# A minibinder against a probable dihydroxyacetone kinase regulator

The binder covered a largely helical surface of a probable dihydroxyacetone kinase regulator from Bacillota, where leucines, isoleucines and aromatic residues lay among charged side chains and short loops.

Target sequence: MSDSTTTKKAIAKGFKKLMLEKRFDKITISDIAASCGINRQTFYYHFRDKYDLLDWIYYNEAIHYLVDDLTLDNWSDKVYEMLKTMKAESYFYINAFKASGSKEFESYLTHAVQGMFQSLIDQLAKGVEMDPRDREFIASFYAFGLVGIIVSWTHARMPEDPEDLKRRFENLVLGTKKVSADRL

Starting binder: GKSKALIQNAKDIAVEHITSPDSTYTEDEKKAIIKLFNDLLDEVPDDSNNTIETTFELFGILSQVLR

In silico complex, binder last:
Amino acid sequence: MSDSTTTKKAIAKGFKKLMLEKRFDKITISDIAASCGINRQTFYYHFRDKYDLLDWIYYNEAIHYLVDDLTLDNWSDKVYEMLKTMKAESYFYINAFKASGSKEFESYLTHAVQGMFQSLIDQLAKGVEMDPRDREFIASFYAFGLVGIIVSWTHARMPEDPEDLKRRFENLVLGTKKVSADRL
Amino acid sequence: GKSKALIQNAKDIAVEHITSPDSTYTEDEKKAIIKLFNDLLDEVPDDSNNTIETTFELFGILSQVLR
């Protein structure tokens, strides 16, 4: 972990302390700097503004689970780990969504999930020429469904437990035909 | 056609998984899974290129097999 990443994580920690007690739109750079024992100049060395910090947290702490080492048998576990992490810091995501809306998170997550399903399609379709428009259509279908549910869940203050939501996502992907015990 | 090629790829992925050292599938279960894919291959016309429908179906099947 680089020294810059260590400092960014320290800034993020101080910012999250403030998010326990203040709305995102009320938090100033001076507040953040004071919370983690740095000056404003050190903050600006790492982040352009508090929105840049917010986006970095979204990606670094949540969305990164969906970027690496995806397989047909682990994708739902990766989604579960992201959901579990978000629920553990629900105060942060609920505050952020309420104050700034969910459009930036939704955009980043959609891109990540589309990439995830494109990678899964590529694994399945090795050696098969697939129309790129069909490939994008399938990936987008799954991405819009999953992202829409996750964003709605967060706006509703995360009522479902992550494990239950994972199971519902698995059923969504399963939903065209069931493999019966008689067929196995 | 492209539909059969996708089903064959899914079968190969499933077979690798169920025959791995970490697998908990019984021999009877392995036979049933292989039969499922062989039945799918027999049902689909040789010239079928219905890649969207086939992909959705295979994701469903693989998510159960690869669990």
């Amino acid at each position: 972990m680089s020294d810059s990443t260590t400092t960014k994580k320290a800034i993020a920690k101080g910012f999250k302390k403030l998010m326990l007690e203040k709305r995102f739109d009320k938090i100033t750079i001076s507040d953040i700097a004071a919370s983690c024992g740095i000056n404003r100049q050190t903050f600006y060395y790492h982040f352009r503004d508090k929105y840049d910090l917010l986006d970095w947290i979204y990606y670094n702490e949540a969305i990164h689970y969906l970027v690496d080492d995806l397989t047909l048998d682990n994708w739902s576990d990766k989604v579960y780990e992201m959901l579990k992490t978000m629920k553990a810091e629900s105060y942060f995501y609920i505050n952020a969504f309420k104050a700034s809306g969910s459009k930036e998170f939704e955009s980043y997550l959609t891109h990540a999930v589309q990439g995830m399903f494109q990678s899964l399609i590529d694994q399945l379709a090795k050696g098969v020429e697939m129309d790129p428009r069909d490939r994008e259509f399938i990936a987008s279908f799954y991405a819009f469904g999953l992202v829409g549910i996750i964003v709605s869940w967060t706006h509703a203050r995360m009522p479902e437990d992550p494990e239950d939501l994972k199971r519902r996502f698995e059923n969504l992907v399963l939903g065209t035909k069931k493999v019966s015990a008689d067929r196995l | 056609g492209k539909s059969k090629a996708l089903i064959q790829n899914a079968k190969d992925i499933a077979v690798e998984h169920i025959t791995s050292p970490d697998s908990t599938y019984t021999e009877d279960e392995k036979k049933a899974i292989i039969k499922l894919f062989n039945d799918l291959l027999d049902e689909v016309p040789d010239d079928s290129n219905n890649t969207i429908e086939t992909t959705f179906e295979l994701f469903g099947i693989l998510s159960q097999v690869l669990r």

The binder had three helices and 67 residues; every higher-numbered residue below belongs to the target. All structures and outcomes were computed predictions, not measurements.

## Helices 2 and 3

The L36E/Q64E variant's engagement with the target likely intensified. Binder Leu36 and Gln64 had both touched target Val179. As glutamates, both formed salt bridges with Lys177, and Glu64 still lay against Leu174. Complementing the lysine's positive charge plausibly helped, though neither change was tested alone. This design became the running best.

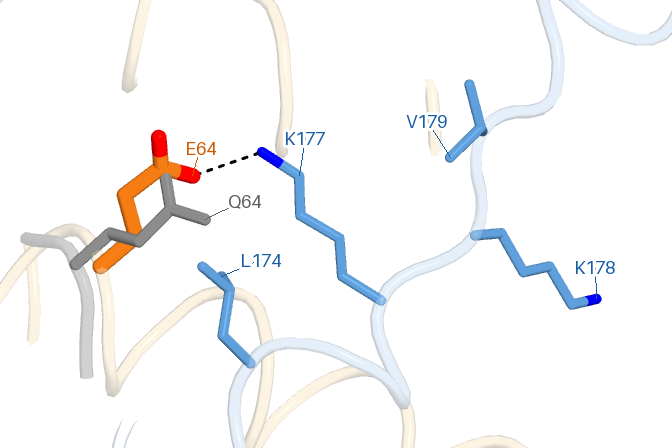
Q64E near target Leu174 and Lys177, with the old side chain gray, the new one orange and target residues blue. These views use one predicted model apiece and draw its polar contacts as dashes; only those that persist from model to model count as bonds in the text.

K2L/E36V/F56V/L66I appeared to impair binding severely. Binder Phe56 had rested against target Ile138, Phe141, Tyr142 and Thr176, whereas valine only grazed Tyr142, probably too short to fill the space. Val36 lost the Lys177 salt bridge, Leu2 lost a hydrogen bond to Glu129's backbone, and Ile66 lost Leu72.

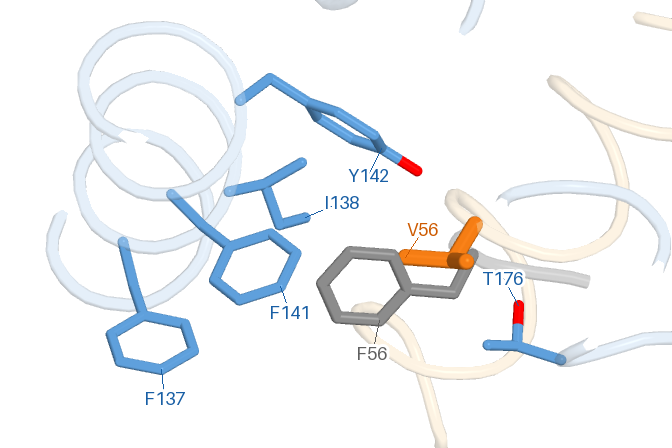
F56V beside target Ile138, Phe141 and Tyr142.

## The hydrophobic center

N9Q/I13V/L58Y/F59Y likely made a far poorer binder than the running best. The complex could not be modelled reliably, leaving the new contacts unknown. Binder Phe59 had sat among target Leu72, Phe117, Leu120, Ile121 and Tyr142, and Leu58 against Leu124. Tyrosine hydroxyls may have suited these oily surroundings poorly.

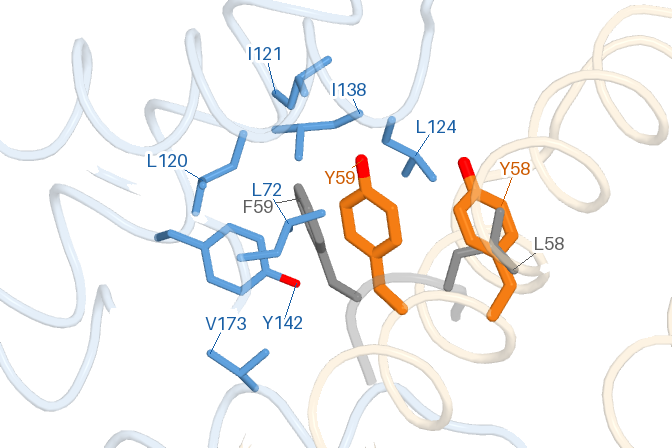
F59Y and L58Y, laid onto the earlier design's pose, near target Leu120, Ile121 and Leu124.

The H17L/F56W/L62Q/E64I variant was predicted to bind much more weakly than the running best. Its placement was also uncertain. Tryptophan may have been too bulky for Phe56's site, and isoleucine could not reproduce Glu64's salt bridge. Binder His17 and Leu62 had made only marginal contact.

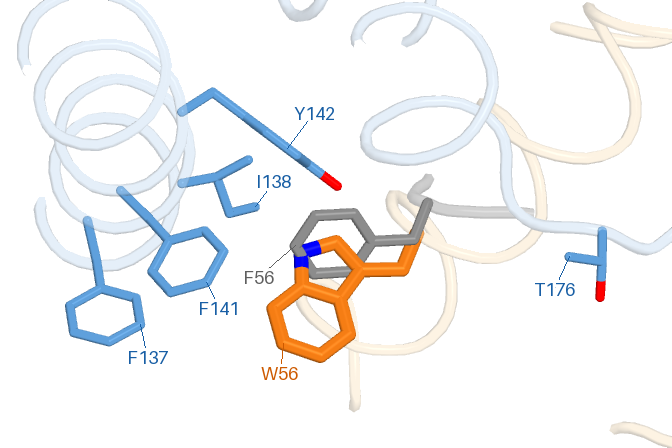
F56W beside target Phe137, Phe141 and Tyr142.

## Helix 1 and the rim

With L6V/E43Q/E53M/E57D, engagement likely faded sharply. Binder Leu6 had spanned target Leu124, Ala125, Val128 and Met130, but the shorter valine reached only Val128. Met53 gave up a salt bridge with Lys178, Asp57 lost contact with that lysine, and Glu36's bridge to Lys177 disappeared. Both packing and charge pairing may have suffered.

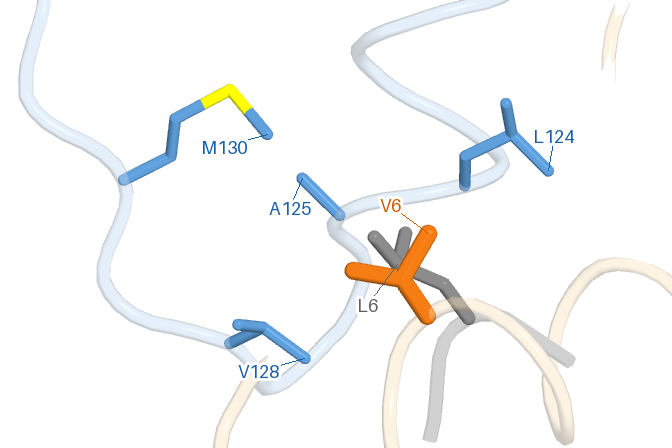
L6V near target Leu124, Ala125, Val128 and Met130.

N9S/I13V/L58I/E64N appeared to weaken binding greatly. Binder Ser9 preserved Asn9's hydrogen bonds to the backbone of target Leu124 and Lys126, and Ile58 still met Leu124. However, Val13 only skimmed Leu72 and neutral Asn64 lost the Lys177 salt bridge, making these the likelier causes.

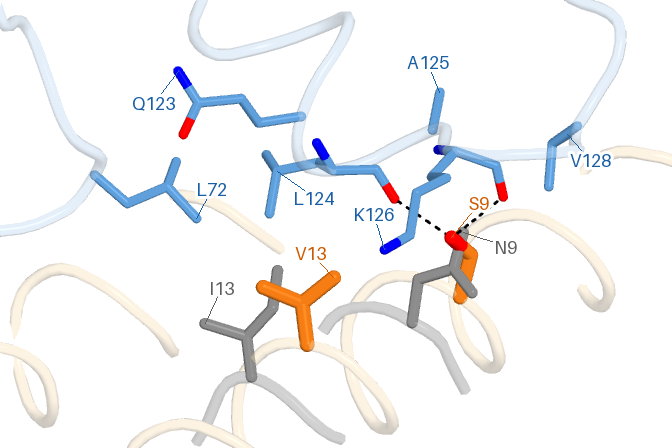
N9S and I13V near target Leu72, Leu124 and Lys126.

I13M/E64Q likely gave a poorer binder than the running best. Binder Met13 traded target Leu72 for Leu124, while Gln64 kept Leu174 but lost the salt bridge. Glutamine has nearly glutamate's shape without its charge, so this suggested that the charge mattered, although Met13 could have contributed.

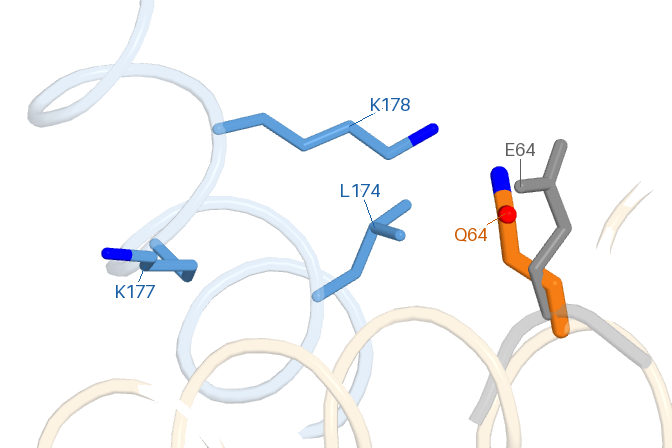
E64Q beside target Leu174 and Lys177.

The F56S/S63G variant was a far weaker predicted binder than the running best. Binder Ser56 hydrogen-bonded to target Tyr142, apparently a poor substitute for the ring's broad nonpolar contact. Gly63 lost Val173, and glycine's flexibility may also have loosened the helix.

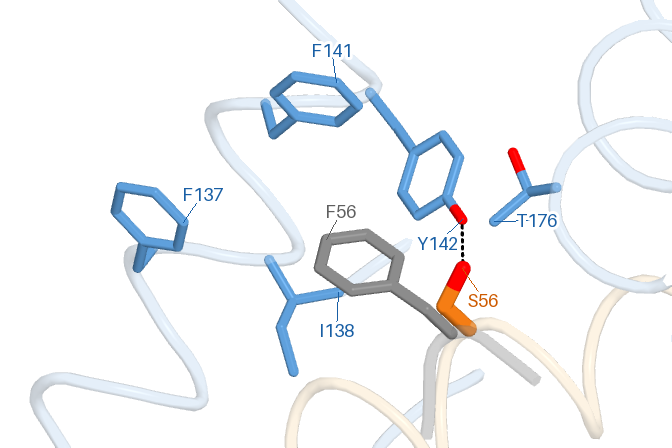
F56S near target Ile138, Phe141 and Tyr142.

The K2Y/I61M variant's engagement likely faded. Binder Tyr2 still lay against target Val128 and Glu129 but lacked Lys2's hydrogen bond to the Glu129 backbone. Met61 touched Lys177 as isoleucine had. The missing bond may have mattered, even though Glu36 gained a salt bridge with Arg183.

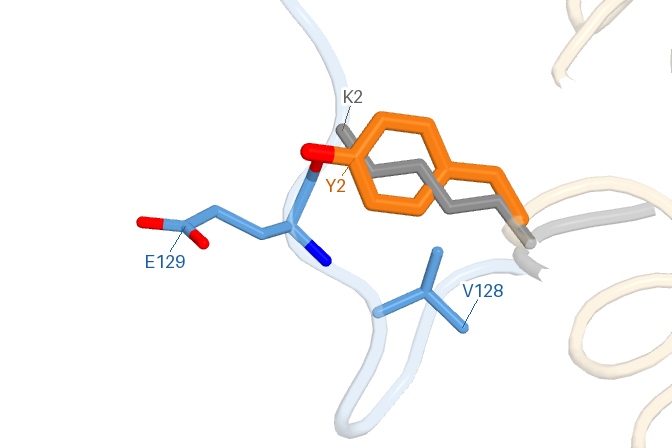
K2Y beside target Val128 and Glu129.

## Along helix 3

E53F/F56M/G60N/E64K appeared to impair binding. The binder shifted, and the salt bridges from its positions 36, 53 and 64 disappeared; Lys64 now carried the same charge as target Lys177. Met56 retained Phe141 and Tyr142, and Phe53 found Val179, Arg183 and Leu184, perhaps cushioning the loss. Asn60 made only light contact.

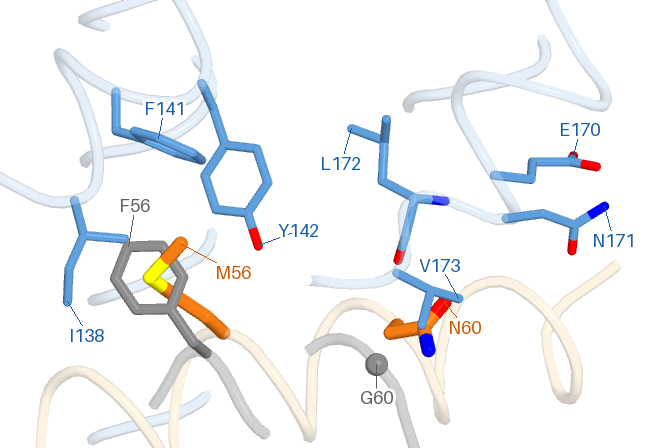
F56M and G60N near target Phe141, Tyr142 and Val173.

I13Q/E43Q/T55W/F56Y likely produced a much poorer binder than the running best. No trustworthy arrangement emerged. Binder Thr55 and Phe56 had both touched target Ile138, so enlarging them together may have crowded that spot, while Gln13 replaced a nonpolar partner of Leu72 with a polar one.

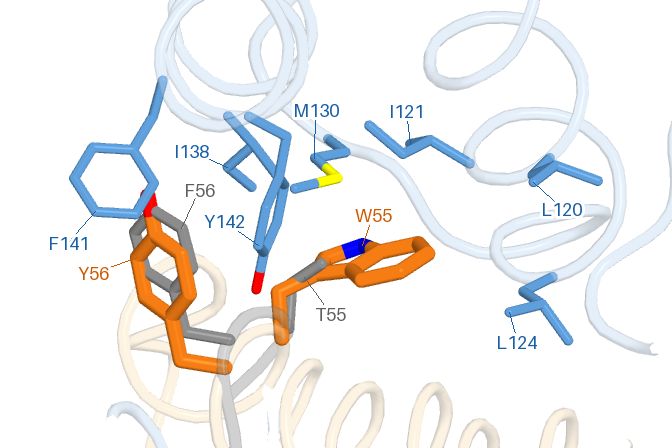
T55W and F56Y near target Ile138, Phe141 and Tyr142.

The E57L/S63A variant was about equal to the running best in predicted binding. Binder Leu57 exchanged contact with target Lys178 for Lys177, Ala181 and Leu184, and Ala63 touched Val173 as serine had. These positions seemed to tolerate some nonpolar character, but the changes were not kept.

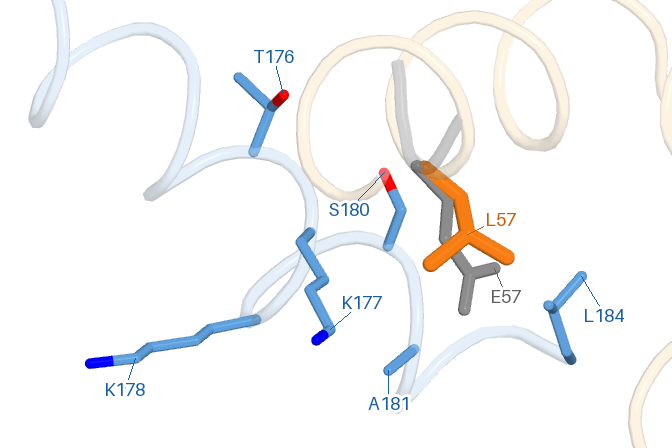
E57L near target Lys177, Ala181 and Leu184.

With S3A/Y25K/S48D/S63T, engagement likely intensified. Binder Ser48, in a loop, had made no lasting contact, whereas Asp48 formed a salt bridge with target Arg183. Thr63 lay against Glu170 instead of Val173, and positions 3 and 25 stayed clear of the target. The new charge pair was a plausible, unisolated explanation. All four changes entered the running best.

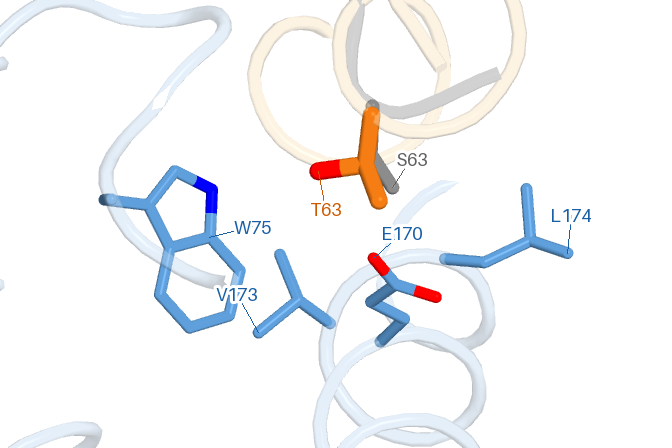
S63T near target Glu170, Val173 and Leu174.

## Phe59 and its neighbors

A10Y/F59M appeared to impair binding severely, and no dependable complex was obtained. Flexible methionine may not have replaced the binder's Phe59 ring among target Leu120, Ile121 and Tyr142. Alternatively, tyrosine may not have fitted where small Ala10 had brushed Leu124.

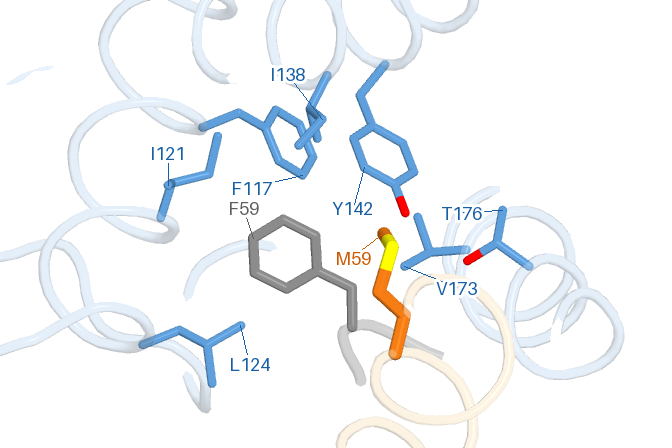
F59M, laid onto the earlier design's pose, near target Ile121, Leu124 and Tyr142.

I13S/F56N/F59Y/I61E likely made a far poorer binder than the running best. Its position on the target was unresolved. Every change made a nonpolar contact residue more polar, including both central phenylalanines, which probably made burial costly.

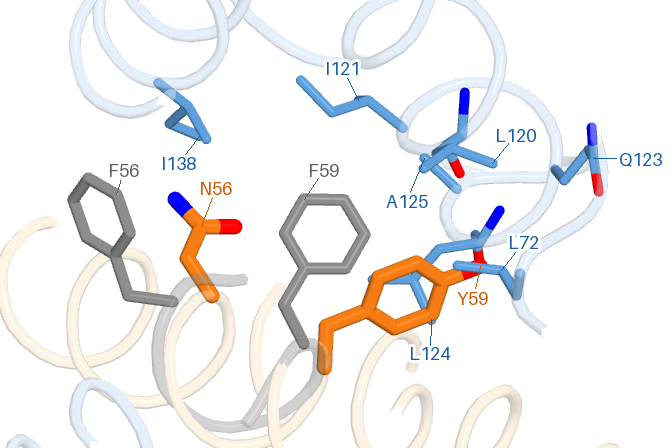
F59Y and F56N, laid onto the earlier design's pose, near target Leu120, Ile121 and Ile138.

The L6A/L40I/I52P/F59Y variant was predicted to bind far more weakly than the running best, again without a reliable placement. Besides adding the hydroxyl at binder position 59, it shortened Leu6 and replaced Ile52, which had touched target Asp134, Phe137 and Ile138, with a proline that could distort helix 3.

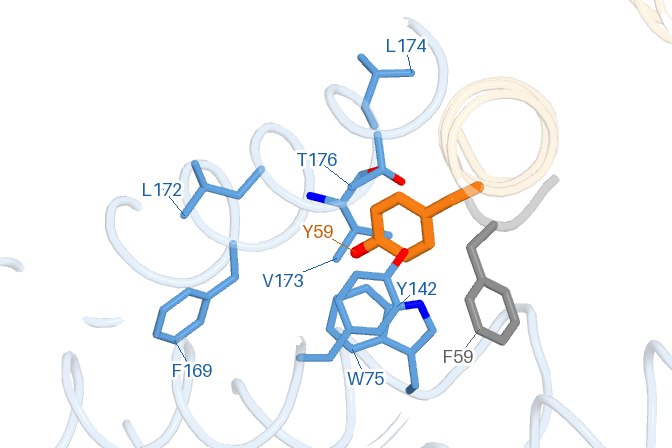
F59Y, laid onto the earlier design's pose, near target Tyr142, Val173 and Leu174.

With A10V/E57R/L62Y/T63S, engagement likely faded sharply. Binder Glu57 had by now formed a salt bridge with target Arg183 and a hydrogen bond with Ser180. Arg57 lost both and brought positive charge to an already basic patch, a possible cause. Val10 reached Leu124, Tyr62 hydrogen-bonded to Asp73 and Ser63 to Glu170's backbone, but these gains apparently did not compensate.

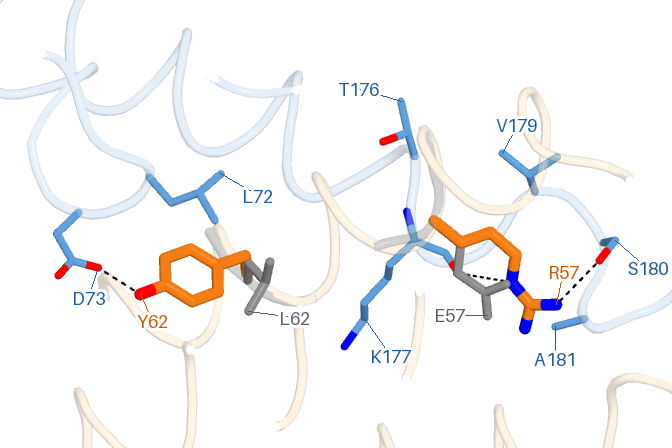
E57R and L62Y near target Asp73, Lys177 and Ser180.

## The whole interface

The best design overall combined L36E/Q64E with S3A/Y25K/S48D/S63T. Its interface was modelled with confidence, and its predicted binding was far better than the starting binder's.

Final binder: GKAKALIQNAKDIAVEHITSPDSTKTEDEKKAIIKEFNDLLDEVPDDDNNTIETTFELFGILTEVLR

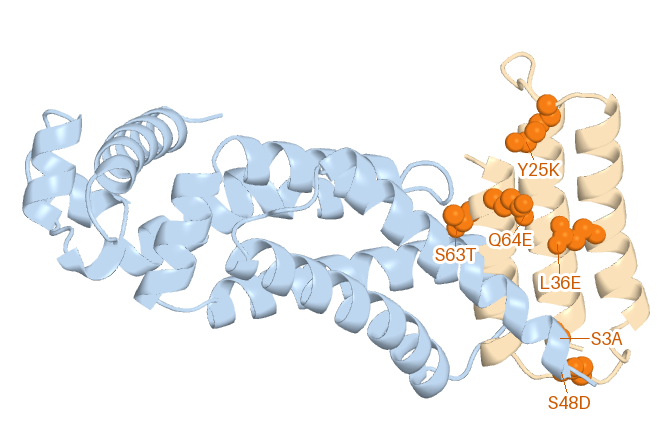
The final complex, with the target pale blue, the binder pale orange and side chains differing from the start as orange spheres.

The predictions favored a nonpolar center: binder Phe56 against target Ile138, Phe141 and Tyr142, and Phe59 among Leu72, Leu120 and Ile121. Every design replacing either ring fared worse, though always with other changes alongside. On helix 1, they favored full-length aliphatic side chains at Leu6 and Ile13 near target Leu124, with Lys2 and Asn9 hydrogen-bonding to the target backbone.

At the rim, they favored acidic binder residues: Glu36 and Glu64 for target Lys177, and Asp48 and Glu57 for Arg183, although leucine at 57 seemed tolerable. They argued against shrinking, enlarging or adding polarity to the central phenylalanines, shortening the helix 1 contacts, putting proline or extra glycine in helix 3, and placing positive charge opposite the target's basic patch.